# Fitting a helix against a bacterial ACT domain

A surface that mixes aromatic rings with charged groups asks two things of a binder. The rings need nonpolar company of the right shape, while the charges need partners that make up for any water they lose. This site on a bacterial ACT domain-containing protein poses both problems, and the binder was a 75-residue miniprotein. All structures and outcomes here were computed, and none was measured in an experiment.

Target sequence: MPILKQLSVFVQNQPGKIERLTSVLAENKINILAFNIASSGEYGVIKIIVDKPELAHKKYKEAGLTAYLSEVLGIVMKDKPGGLNDVAKIIAKNRLNVENAYVYVPKSRKNAMLIIDVRDIKAVKQNLEFEKKLKKR

Starting binder: MNELVRRGEEFADKVLKGEEEFNEDDLEELAKEIEKYIEELEKSPDKSKDNKRVQQKLEELLVFVKDFARPLRNQ

In the starting model, the binder's third helix lay across the target's strands. Binder F64 and F68 met target F10, with target Y43 and Y68 on either side, while binder D67 paired with target K47 and binder R70 with target E99 and D117. The first helix added contacts alongside. Each design was made from, and compared with, the current lead, which began as this starting sequence.

## The loop at target G41 and E42

The first design combined E60I and F68S, which made the binder stick far less tightly in the prediction. Binder E60 had hydrogen-bonded to the backbone of target E42, and binder F68 had rested against target F10 and Y68. Isoleucine cannot make that side-chain bond, and serine covers much less surface than a ring. The variant could not be placed reliably, so either loss might have been responsible.

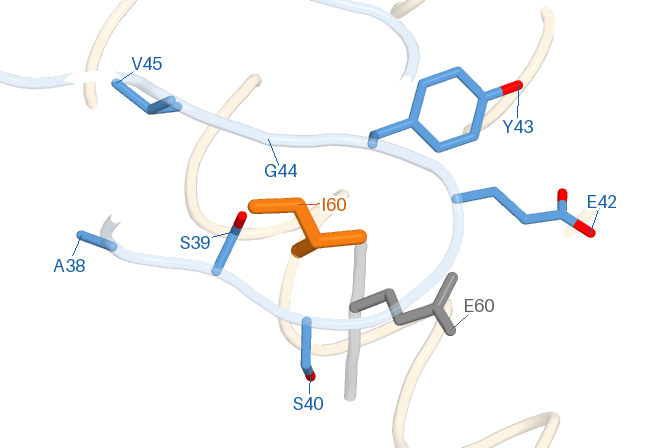
E60I near target S40, E42 and Y43, with the old side chain in gray, the new one in orange and target residues in blue. Throughout, dashed lines are the polar contacts of just the one model drawn; the text goes by what most predictions agree on, which may be fewer bonds.

Compared with the current lead, a design carrying E60D and F68M showed about the same predicted affinity. The shorter acid kept the hydrogen bond to the target E42 backbone and added bonds to target S40 and the G41 backbone. Methionine touched the same target rings as phenylalanine had, suggesting that a flexible nonpolar chain could serve there. Neither substitution was kept.

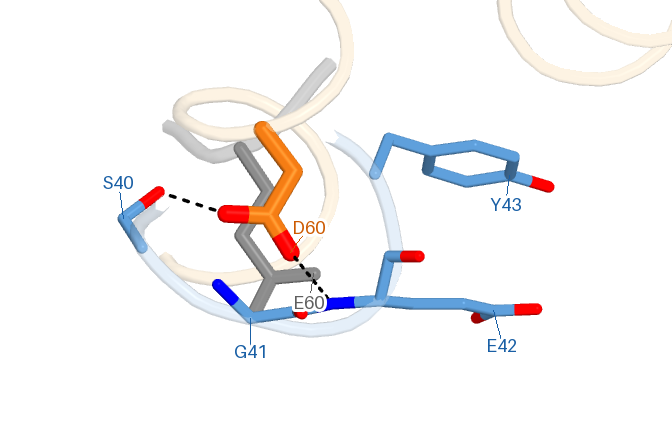
E60D beside target S40, G41, E42 and Y43.

The effect of K57R on modelled binding was negligible. Arginine preserved the lysine's salt bridge to target E42 and also leaned on and hydrogen-bonded to target Y43. The extra contacts brought no evident benefit, and the lysine stayed.

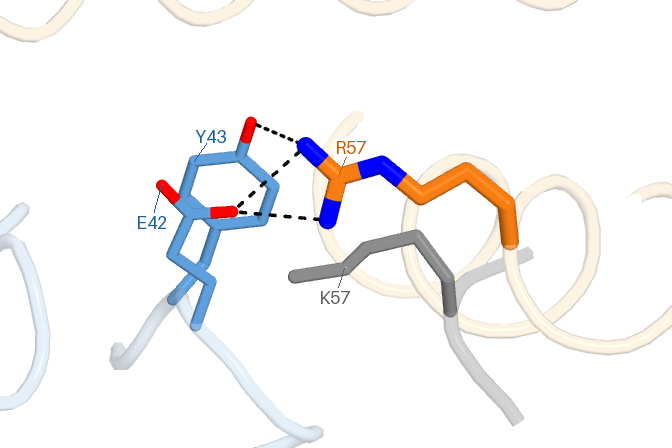
K57R with target E42 and Y43.

## The charged patch and the neighboring strands

Next came K17Q with R70L, and the computed verdict was a large loss. Binder K17 had only grazed target T66, whereas binder R70 had formed salt bridges with target E99 and D117. No dependable binding mode emerged. Offering leucine to those acids is the likelier cause, although the pairing leaves that unproven.

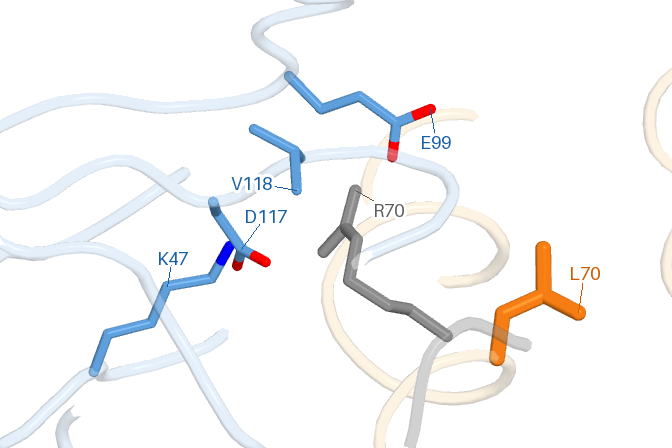
R70L, laid onto the earlier design's pose, near target K47, E99 and D117.

Between the current lead and a D67E variant, the better predicted binder was the variant. Glutamate kept the aspartate's salt bridge to target K47 and its contact with target V45, and also reached target A38. The extra methylene probably let it cover more surface while still satisfying the lysine, despite bringing its charge near target D117. This design became the current lead.

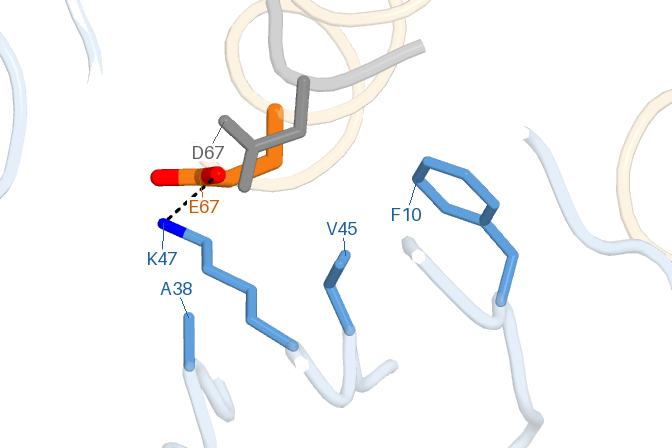
D67E among target F10, A38, V45 and K47.

Put simply, adding E60T and R73W was predicted to weaken binding greatly. Binder E60, which now lay against target S40 and G41, gave way to a threonine that bonded to the S40 backbone and touched target Y43. Binder R73 had lain along target R119 and hydrogen-bonded to its backbone, but tryptophan found no lasting partner. Losing that hold may have outweighed relief from the neighboring positive charges, though the substitutions were not separated.

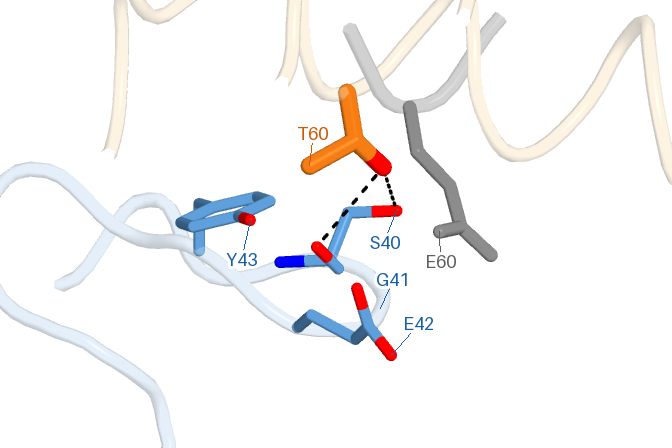
E60T beside target S40, G41, E42 and Y43.

## The aromatic center and its flanks

Relative to the current lead, the design with F64W suffered a large drop in predicted affinity. Binder F64 had nestled among target F10, Y43 and V45, and with tryptophan there the complex had no convincing arrangement. The larger ring may have been hard to accommodate with the rest of this binder unchanged.

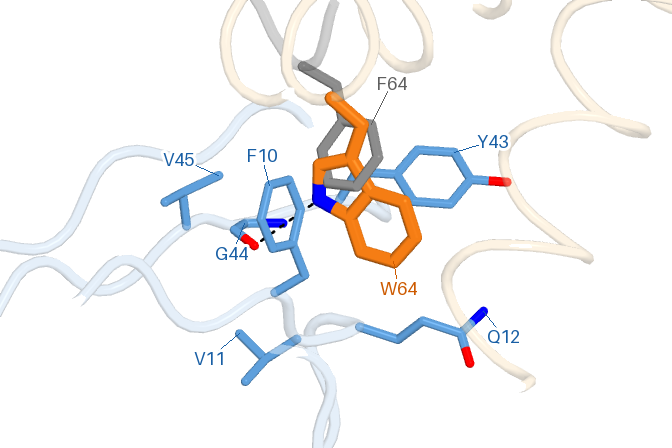
F64W near target F10, V11, Y43, G44 and V45.

The joint effect of G18N and E60M was much weaker modelled binding. Binder G18 had made a backbone hydrogen bond to target T66, while asparagine merely brushed target L65 and T66. Methionine at binder position 60 kept contact with target G41 but not S40. Glycine allows loop shapes that other residues find costly, and methionine lacks the acid's polar tip, so either change could have hurt.

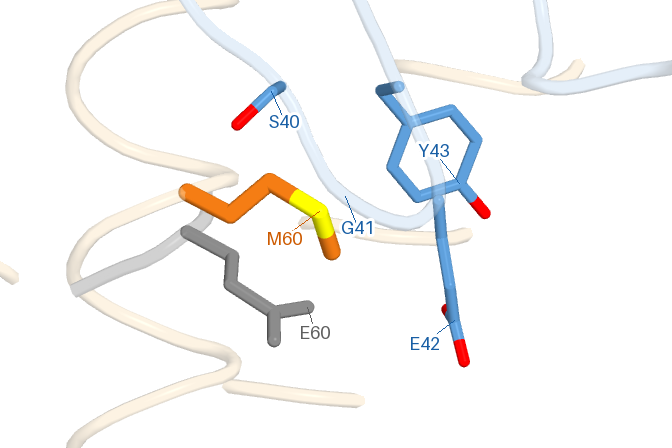
E60M beside target S40, G41, E42 and Y43.

For R70K, the predicted result was a loss. Lysine retained the salt bridges to target E99 and D117, but not the close packing that arginine had made against them. Binder F68 also lost contact with target Y68. Charge alone seemed insufficient here, and arginine's broad, flat end probably fitted the acids better.

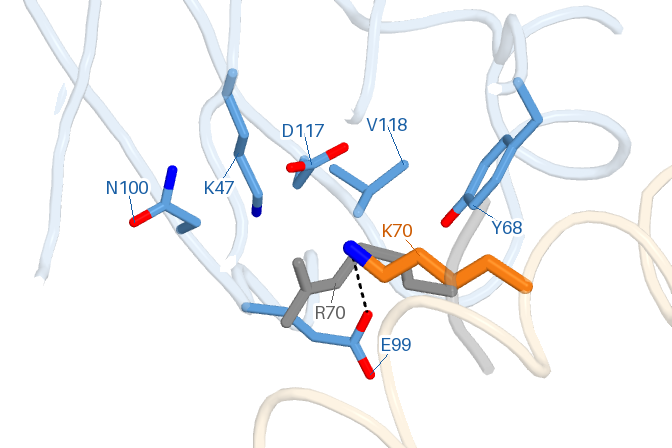
R70K near target K47, E99 and D117.

Of the current lead and a design with F64V and F68Y, the lead was by far the better predicted binder. Binder V64 still touched target F10 but no longer reached target Y43 or V45. The new binder tyrosine preserved the ring contacts at position 68 and added a hydrogen bond to target Y68. That points to the small valine underfilling its site as the likelier problem.

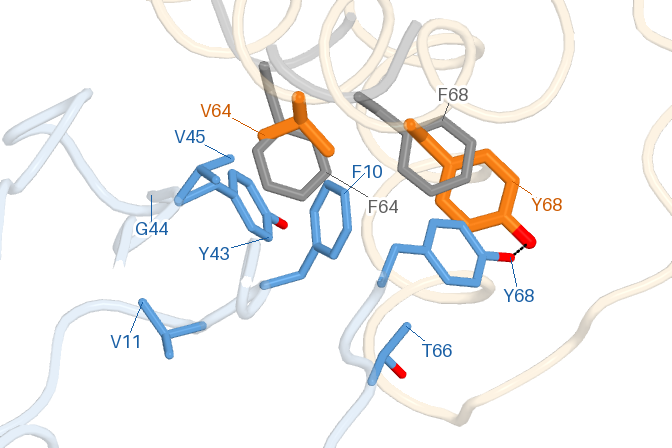
F64V and F68Y with target F10, Y43, V45 and Y68.

Together, F64W and P71V made the binder hold the target more tightly in the prediction. Where phenylalanine had met target F10, Y43 and V45, tryptophan met F10, V11 and Y43 and hydrogen-bonded to the target G44 backbone. Binder P71 had touched target S8 and F10, and valine instead touched F10 and Y68.

F64W alone had fared very poorly on the same lead, so the valine changed how the tryptophan was tolerated. Proline constrains a helix, and replacing it may have let the larger ring settle. P71V was never tried alone, leaving its independent value unknown. Both substitutions entered the current lead.

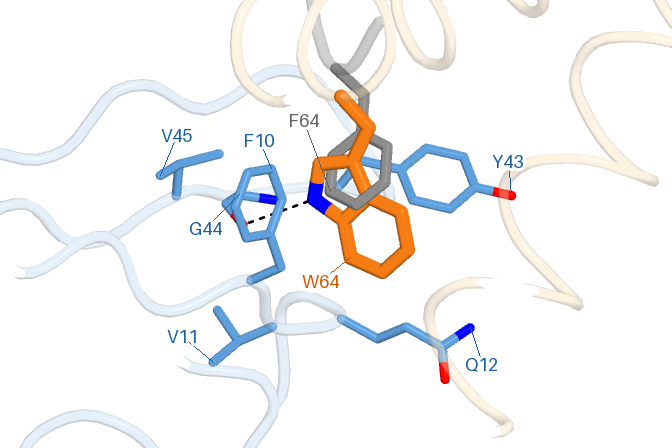
F64W among target F10, V11, Y43, G44 and V45.

Against this new lead, F68Y brought no appreciable change in predicted affinity. Tyrosine sat against target F10 and Y68 just as phenylalanine had, and added a hydrogen bond to target Y68. Such a bond may do little more than replace one with water. The phenylalanine stayed.

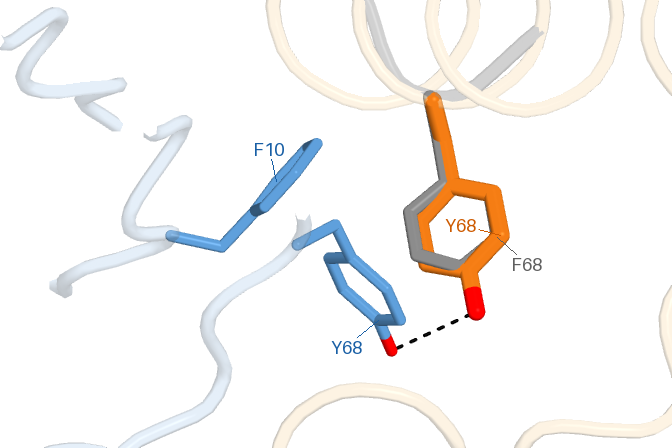
Binder F68Y beside target F10 and Y68.

## The strands from target A38 to V45

The combined effect of L61Y and V63F was stronger modelled binding. Binder Y61 rested on target Y43, as the leucine had. Binder V63 had touched only target S40, but phenylalanine spread over target A38, S39, S40, G44 and V45. Small side chains leave room for a flat ring to approach the strands, which makes F63 a plausible source of the gain, although neither substitution was isolated. Both were carried into the current lead.

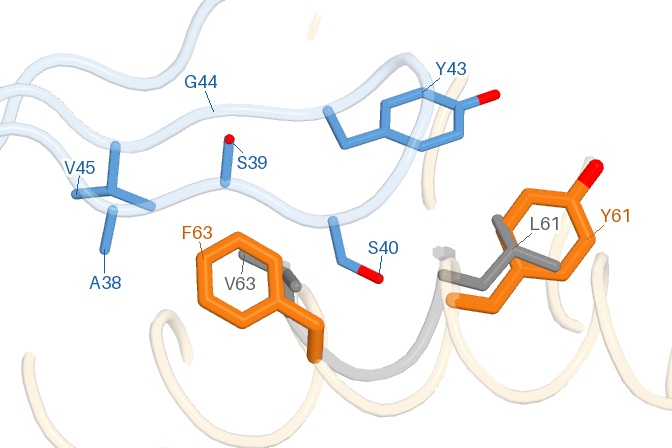
V63F and L61Y with target A38, S39, S40, Y43, G44 and V45.

## Target Y68 and the binder's outlying positions

For D13N with F68Y, the computed verdict was neutral. Binder position 13 had no persistent contact with the target as either aspartate or asparagine. The new tyrosine again kept the ring contacts and hydrogen-bonded to target Y68, and the current lead stood.

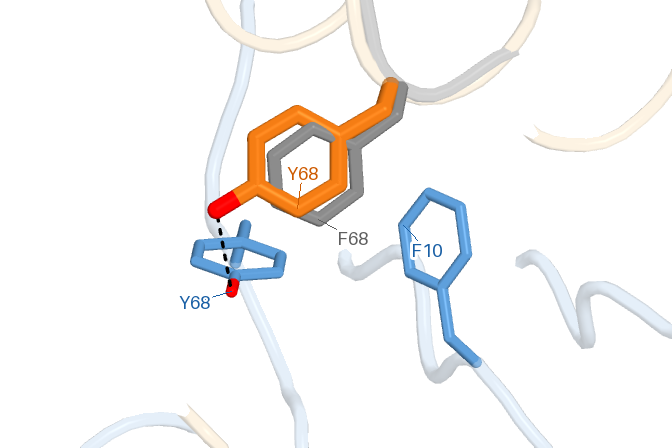
Binder F68Y next to target F10 and Y68.

Between the current lead and a design with F68Y alone, neither was clearly the better predicted binder. Both rings met target F10 and Y68, and only tyrosine hydrogen-bonded to the latter. With no second substitution to mask an effect, the hydroxyl again appeared dispensable.

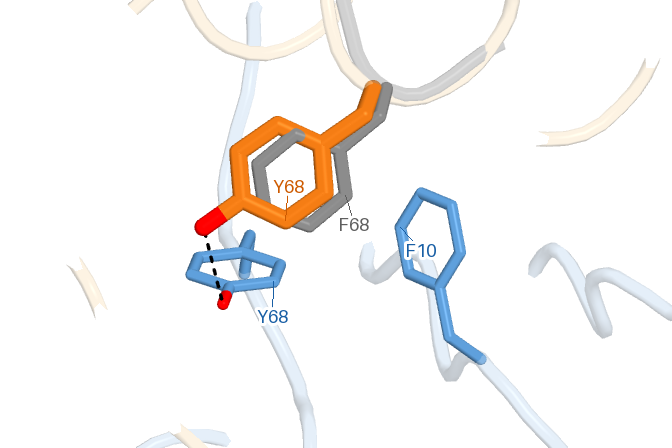
Binder F68Y and the rings of target F10 and Y68.

Simply put, A69I left predicted binding much as it was. Although binder position 69 lies between the interface residues F68 and R70, neither alanine nor isoleucine engaged the target consistently. Neighbors in a helix point in different directions, so the added bulk probably had nothing to meet. It was not retained.

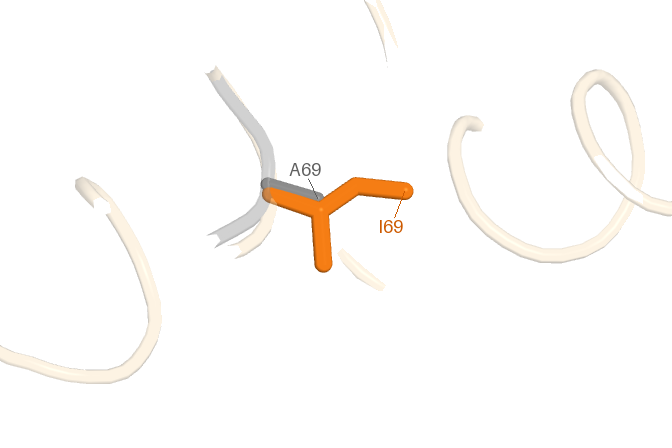
A69I, with no target residue close enough to be drawn.

Compared with the current lead, the design carrying Y37E and F68Y showed essentially unchanged predicted affinity. Binder position 37, in the second helix, made no sustained target contact before or after. Tyrosine at binder position 68 repeated its ring contacts and its hydrogen bond to target Y68, and neither substitution was adopted.

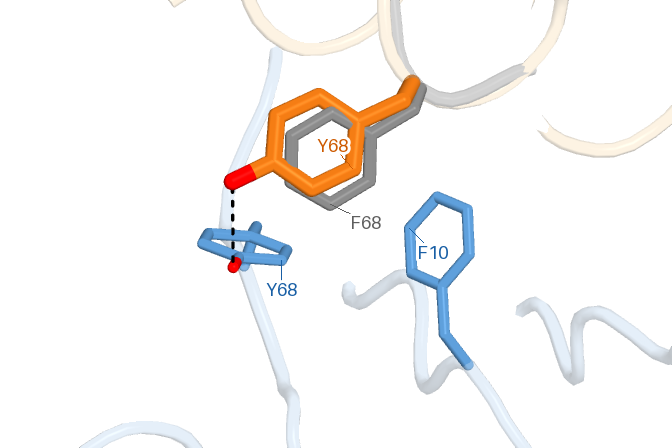
Binder F68Y alongside target F10 and Y68.

## The whole interface

The best design overall carried L61Y, V63F, F64W, D67E and P71V, all in the third helix. It was predicted to bind far better than the starting design, and its interface was modelled with confidence.

Final binder: MNELVRRGEEFADKVLKGEEEFNEDDLEELAKEIEKYIEELEKSPDKSKDNKRVQQKLEEYLFWVKEFARVLRNQ

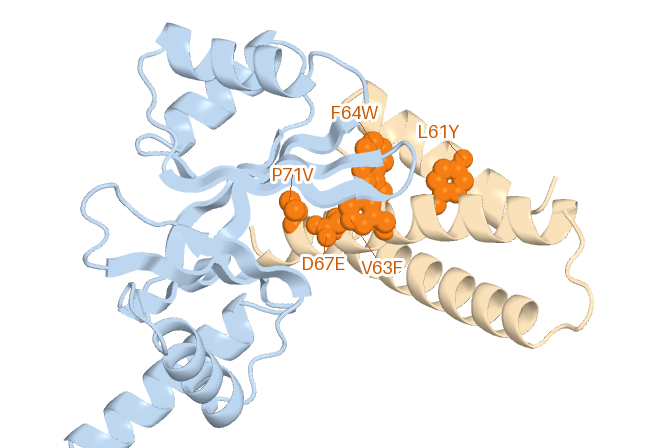
The final complex, with the target in pale blue, the binder in pale orange and side chains that differ from the start as orange spheres.

The predictions favor a helix that lays large nonpolar side chains across the target's strands. At binder position 64 they favor an aromatic ring between target F10 and Y43, with tryptophan succeeding only alongside valine in place of proline at 71. They also favor phenylalanine at binder position 63, over target A38 to S40, G44 and V45, together with tyrosine at 61 against target Y43. Binder position 68 appears to need nonpolar bulk against target F10 and Y68: phenylalanine and tyrosine were interchangeable, and methionine was tolerated in one paired design.

Around that center, the predictions favor charges of the right reach and shape, with glutamate at binder position 67 for target K47 and arginine at 70 for target E99 and D117. They argue against lysine at 70 and against tryptophan at 64 while proline remains at 71. More tentatively, since the evidence came from pairs, they favor keeping an acid at binder position 60, glycine at 18 and arginine at 73, and avoiding small side chains at 64 and 68 or leucine at 70.